# Substitutions in a minibinder against a Methanopyri DUF4065 domain-containing protein

The target was a DUF4065 domain-containing protein from Methanopyri.

Target sequence: MHARCRCHSAEPAGVDLKPLVKYIVAVRPGIDKRSLFRTVYLIDKGFERETGRPLTGTNYGHCMLLKAPYFSVDVKDAIFELLESGEVELRAERDEEGRLVSTYRPVGYGPEDVEPELRRAFGLNGPRWEVFERVLERALP

Starting binder sequence: SFHKWLKKNPQFTSEEAFVLSHDNDYEDYFFYFYEQLGDYFSEEEIDEIASKKVREVTERLLQ

A model of the two together, with the target as the first chain:
């Protein structure tokens, strides 16, 4: 019997990340799956460094497909819900090495359309919005 | 699930459908098999099982 590694967690935290995912996709149309997951992770790490707490509260684990510690079931669920609602468009595009990857684009909105929802969902007012802007800038590919 | 969404979006080529299915459905299969088999199989073995299952389901969708 082998001890299981908890770093590859299947358990969602239950946080609704749709506003954050929508915002990231809107500021970086055509972002690929790996970069999107990594961006959320780096935002949480940056927030933790700046404020003492992560922004989202989601759980992170290792994913064999991503080969990195930044898989989140809550992010995966948010992406899928946005595909189902038609608010995010999925494409298969070739990267710089010619490999097909999943990319995501906003459907009919820009970052300014999402900002009120994002601010409300995560309490991003005043100084916390300024922290978010700095952390996002560093996290984006 | 993602395969139900993909069925409603038939504009993708077969190559694209396989890539997108693996990218977007793999984790559900991996976690399912990890919960069932994780005490007995390595992560690499479960990765192979999950990947094979995603391919099998995608092939059925495209037939």
């Amino acid at each position: 019997m082998h001890a299981r590694c908890r770093c590859h967690s299947a358990e969602p935290a239950g946080v609704d990340l749709k506003p954050l995912v929508k915002y990231i996709v809107a500021v970086r149309p055509g972002i690929d799956k790996r970069s999107l997951f990594r961006t959320v992770y780096l935002i949480d790490k940056g927030f933790e460094r700046e404020t003492g707490r992560p922004l989202t509260g989601t759980n992170y684990g290792h994913c064999m497909l991503l080969k990195a510690p930044y898989f989140s079931v809550d992010v995966k669920d948010a992406i899928f819900e946005l595909l189902e609602s038609g608010e995010v468009e999925l494409r298969a595009e070739r990267d710089e090495e010619g490999r097909l990857v999943s990319t995501y684009r906003p459907v009919g909105y820009g970052p300014e359309d999402v900002e009120p929802e994002l601010r409300r969902a995560f309490g991003l007012n005043g100084p916390r919005w300024e922290v978010f802007e700095r952390v996002l800038e560093r996290a984006l590919p | 699930s993602f395969h139900k969404w993909l069925k409603k979006n038939p504009q993708f080529t077969s190559e694209e459908a396989f890539v997108l299915s693996h990218d977007n459905d793999y984790e559900d299969y991996f976690f399912y098999f990890y919960e069932q088999l994780g005490d007995y199989f390595s992560e690499e073995e479960i990765d192979e099982i999950a990947s094979k299952k995603v391919r099998e389901v995608t092939e059925r969708l495209l037939q």

All structures and binding outcomes described here were predicted by computation, and none was measured.

## The central helix

The first variant, N24M+Y26V+E27H, was expected to bind about as well as the starting design, which remained the baseline. On the binder's second, central helix, N24 had hydrogen-bonded to target S102 and Y104, whereas M24 lay against target K76. V26 lost the tyrosine's contact with target L65. H27 gave up a salt bridge to target K33 and contacts with C63 and K76, keeping F71 and adding M64. The new contacts may have offset the losses.

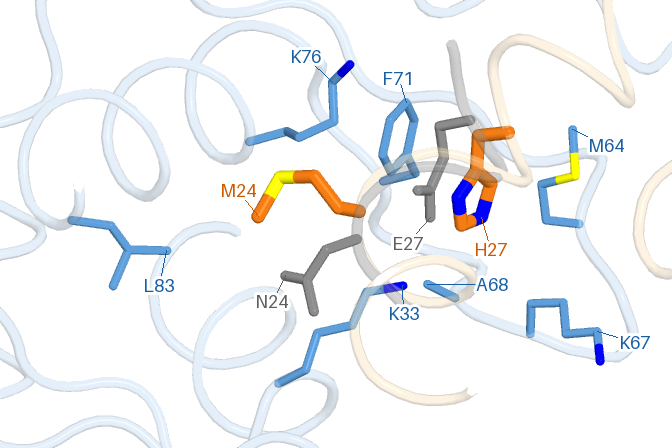
E27H and N24M near target K33, M64, F71 and K76, with old side chains in gray, new ones in orange and target residues in blue. These views use one predicted model apiece and draw its polar contacts as dashes; some don't hold up in repeat predictions, and the text doesn't count them.

D23A was expected to hurt binding severely. Binder D23 had hydrogen-bonded to the side chain and backbone of target S102, and through its own backbone to target K33. The variant could not be placed reliably, plausibly because alanine lacks the carboxylate that anchored this polar site.

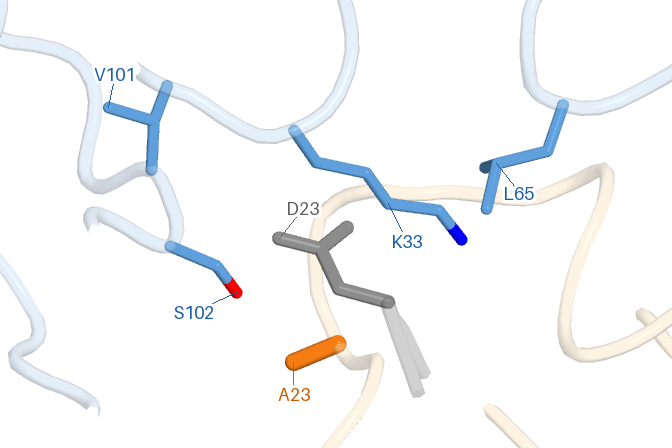
D23A overlaid on the baseline pose, with target K33, V101 and S102.

For L20Y+F30Y+D47E, predicted binding fell sharply. Binder L20 had nestled among target L90, A92 and S102, F30 had met target H8 and M64, and D47 had also touched M64. No dependable complex emerged. Tyrosine may have been too bulky at position 20, although the three effects could not be separated.

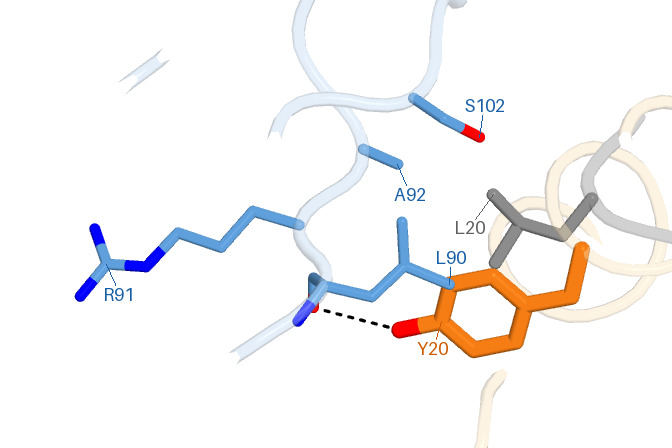
L20Y beside target L90, R91, A92 and S102.

N24W alone was expected to hurt greatly. It removed the amide that had bonded to target S102 and Y104, and the binder's position became uncertain. Because the first variant had tolerated losing those bonds, difficulty fitting the large indole into this otherwise unchanged binder seemed the likelier cause.

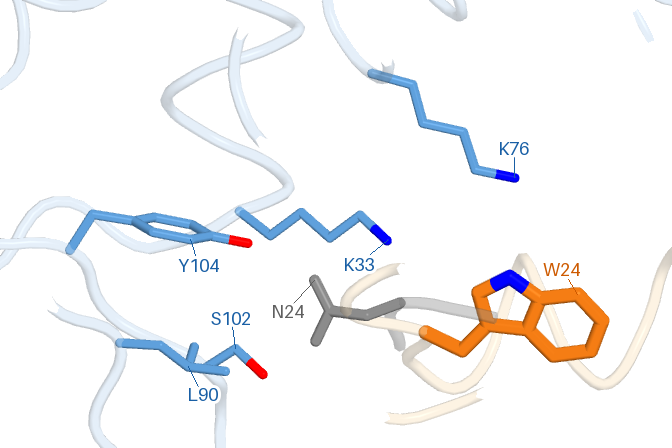
N24W with target K76, S102 and Y104.

A large predicted loss followed Y26L+E27D+D28Q. In the baseline, binder Y26 touched target L65, while E27 and D28 formed salt bridges with target K33 and K76, respectively. Shortening one acid and neutralizing the other could have weakened both pairings, but the new contacts were too uncertain to confirm this.

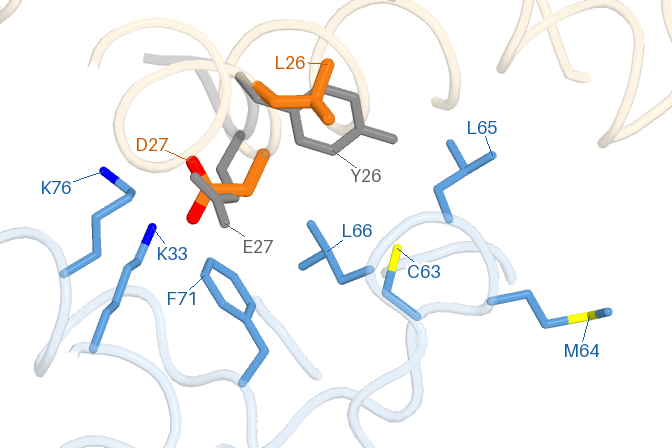
E27D and Y26L near target K33, L65, F71 and K76.

V19F was also expected to hurt substantially. Binder V19 had rested against target L100, and phenylalanine yielded no trustworthy arrangement. Both side chains are hydrophobic, which suggested a problem of size or shape.

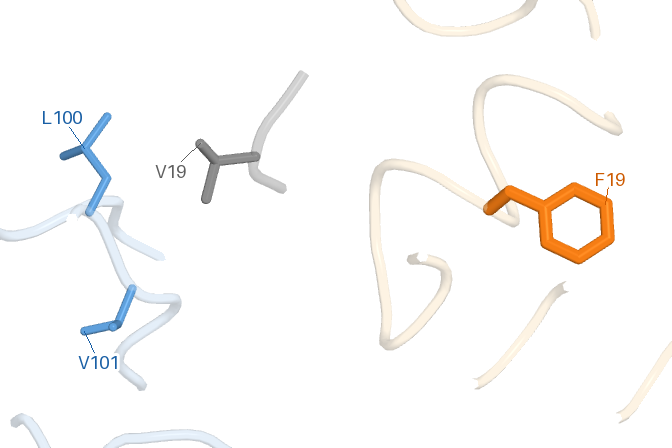
V19F superimposed on the baseline pose, beside target L100 and V101.

## The first helix and peripheral contacts

With F2L, modelled binding was much poorer. F2, on the binder's first helix, had joined a hydrophobic patch at target F80 and L90. The variant's placement was unresolved; leucine perhaps covered this patch less fully than the aromatic ring.

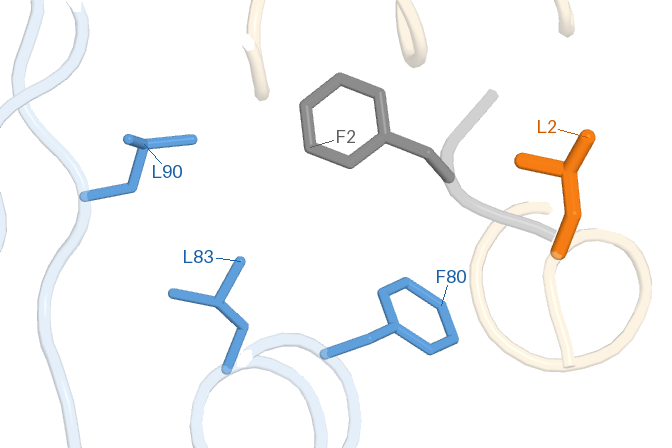
F2L on the baseline pose, with target F80, L83 and L90.

W5L+F31K+E35Y was expected to hurt badly. Binder W5 had spread across target F80, L83, E84 and L90 and hydrogen-bonded to the L83 backbone. Binder F31 had only grazed target S9 and F71, as E35 had target R4. Loss of the indole was a plausible cause, but it was not isolated, and no reliable new contacts were available.

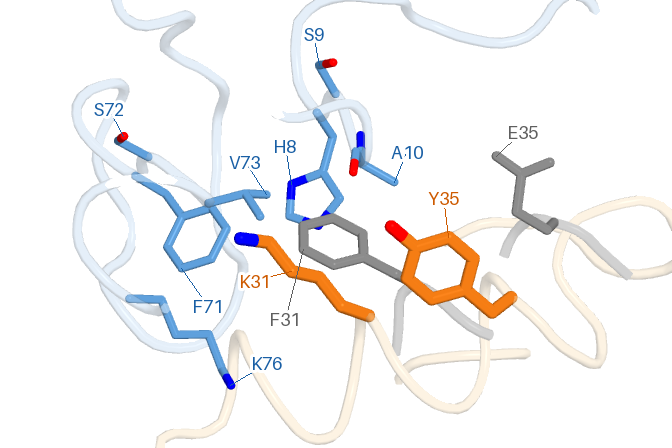
E35Y and F31K overlaid on the baseline pose, near target H8, S9, A10 and F71.

The prediction for Y26F+F31I+E43P was far below the baseline, with no well-defined binding mode. Binder Y26 had contacted target L65, F31 had been marginal, and E43 had brushed target C5, H8 and M64. Proline lacks a backbone amide hydrogen and might have disturbed the binder's third helix, though the other substitutions could also have contributed.

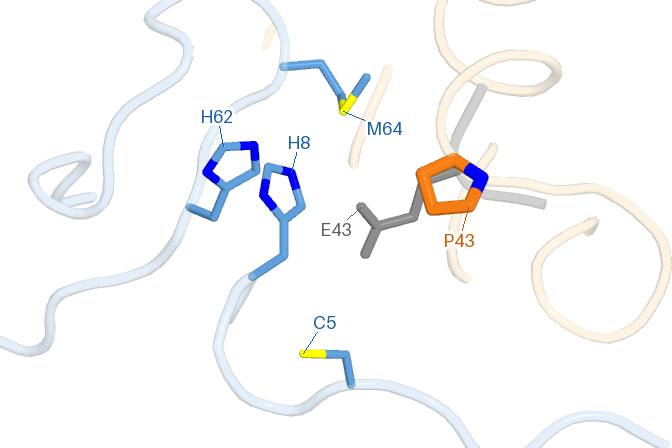
E43P placed on the baseline pose, with target C5, H8, H62 and M64.

G38W, in the loop after the binder's central helix, was expected to hurt considerably. G38 had made only glancing contact with target R4, which did not explain why the variant lacked a credible pose. The loop may have needed glycine's small size or backbone freedom.

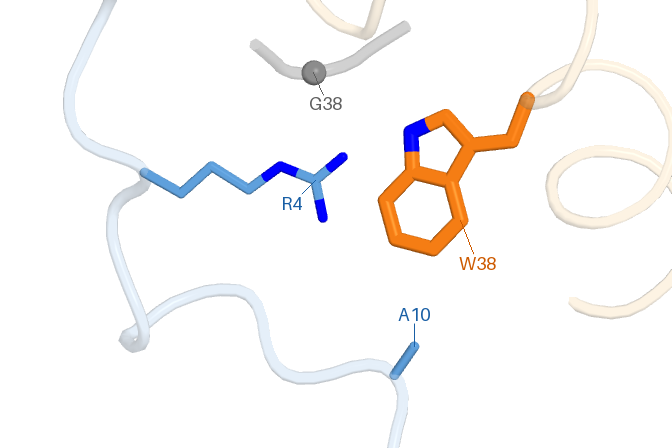
G38W superimposed on the baseline pose, near target R4 and A10.

F2I+H22N+F31Y brought another steep predicted decline, leaving the interface undefined. Binder H22 and F31 had been only at the fringes of the target, near L65 and near S9 and F71, respectively. Removing the F2 ring from target F80 and L90 echoed F2L, making it a reasonable but unproven explanation.

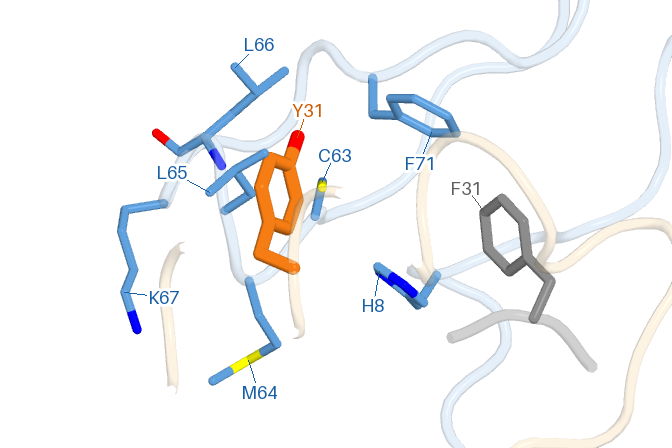
F31Y on the baseline pose, with target H8, M64, L66 and F71.

## The central helix and the adjoining loop

D23S+N24Q+G38W was expected to hurt markedly, and its position on the target was unreliable. It altered both binder residues that had hydrogen-bonded to target S102, along with the glycine near target R4. Single substitutions at positions 23 and 38 had already been unfavorable, so either could have contributed.

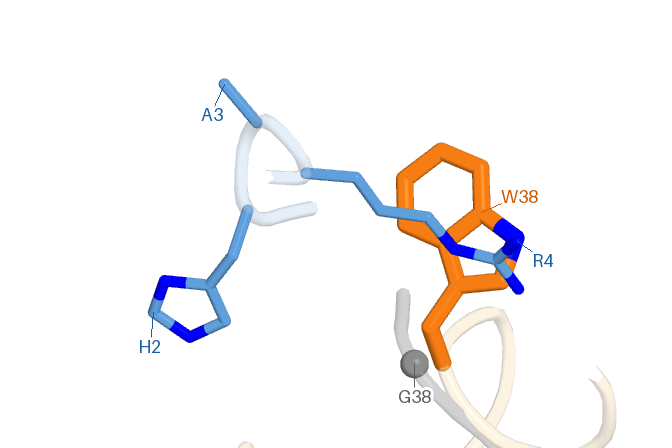
G38W from this triple variant, overlaid on the baseline pose near target H2, A3 and R4.

E27Y+E35G+G38Q was expected to hurt, though less drastically. Binder E27 lost the charge that had paired with target K33, while E35 and G38 had scarcely reached target R4. The new contacts were uncertain. Glycine at position 35 may also have destabilized the helix, or glutamine may have strained the loop.

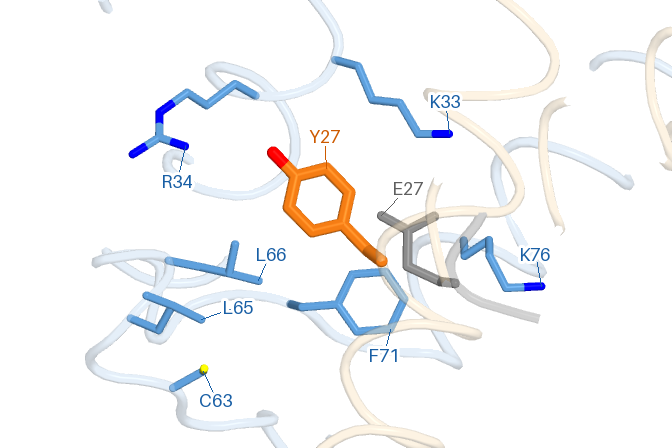
E27Y among target K33, C63, F71 and K76.

H22Y+N24W+F31M was expected to help greatly and became the new baseline. In place of the asparagine's bonds to target S102 and Y104, binder W24 lay against target K76, I79 and F80 and made a backbone hydrogen bond to K76. Binder M31 engaged target C7, A10, L66 and F71, where phenylalanine had only skimmed the surface. Y22 had no persistent contact, whereas H22 had grazed target L65.

The binder also shifted. Its F12 reached target L90, F30 reached target L66, and D23 gained a salt bridge with target K33. Meanwhile, D23 lost its packing against target S102 and its bond to that residue's backbone, and Y26 left target L65. Since N24W alone had been strongly unfavorable, its effect evidently depended on one or both companions. Flexible methionine may have permitted a pose that gave the indole a hydrophobic surface, but no variant isolated this.

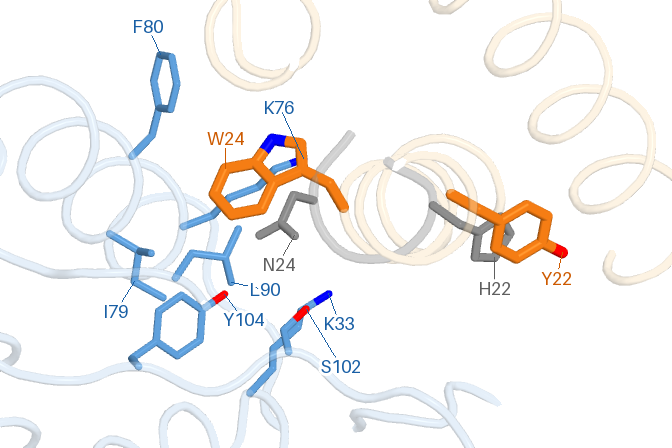
N24W and H22Y with target K76, I79, F80, S102 and Y104.

On the new baseline, V19F was again expected to hurt severely. Valine's contact with target L100 gave way to an indeterminate complex. The same result in two backgrounds supported the inference that this site had little room for a ring.

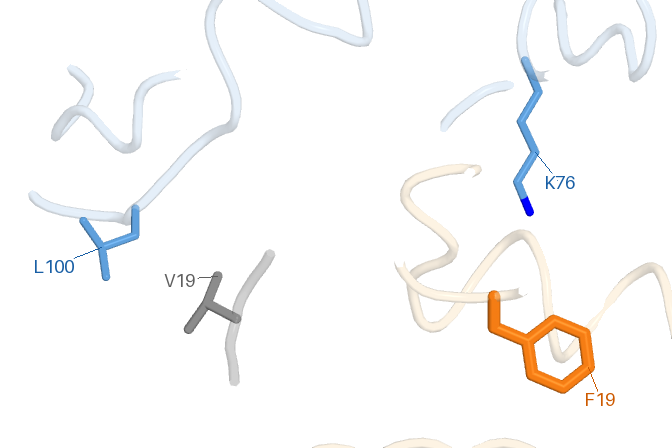
V19F overlaid on the baseline pose, with target K76 and L100.

F41Y was expected to help and was carried forward. Neither phenylalanine nor tyrosine at this binder loop position touched the target consistently, so direct contacts did not explain the gain.

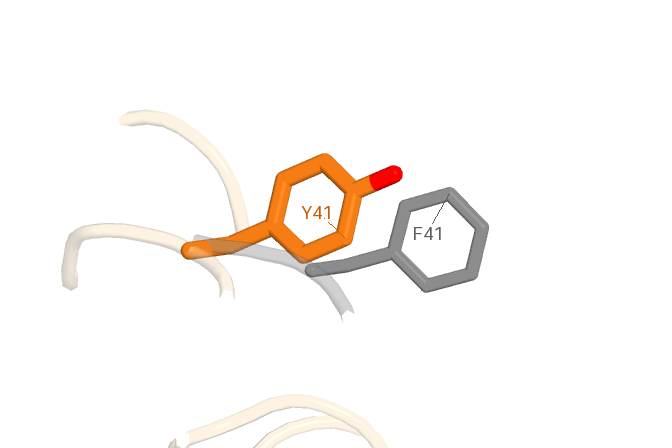
F41Y, with no target residue near enough to be drawn.

## The interface as a whole

The best design carried H22Y+N24W+F31M+F41Y and was predicted to bind far better than the start, with a confidently modelled interface.

Final binder sequence: SFHKWLKKNPQFTSEEAFVLSYDWDYEDYFMYFYEQLGDYYSEEEIDEIASKKVREVTERLLQ

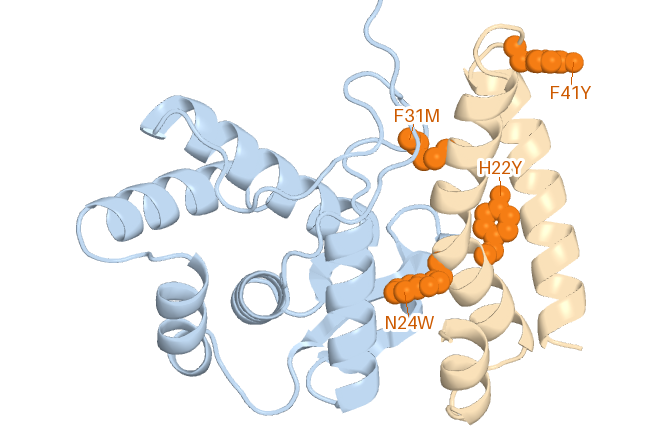
The final complex, with the target in pale blue, the binder in pale orange and side chains that differ from the start as orange spheres.

The predictions favored a binder that covered the target's hydrophobic surface around F80, L83 and L90 with aromatic side chains at positions 2 and 5, supported by F12. W24 extended this cover to target K76 and I79, but was favored only alongside Y22 and M31. Aliphatic V19 and L20 suited the strand surface at target L100, L90 and A92.

Acidic binder residues complemented the surrounding positive charges: E15 paired with target R94, D23 and E27 with K33, D28 with K76, and D47 with K67. Of these, D23, which also bonded to target S102, had the clearest individual support. In the final model, binder F30, Y34 and E43 lined the target loop from L65 to A68, and M31 now met target G61, so the details of this edge seemed less settled.

The predictions preferred tyrosine to phenylalanine at binder position 41. They disfavored removing the ring at position 2 or the carboxylate at 23, placing bulky aromatics at 19 or 38, and introducing W24 on its own.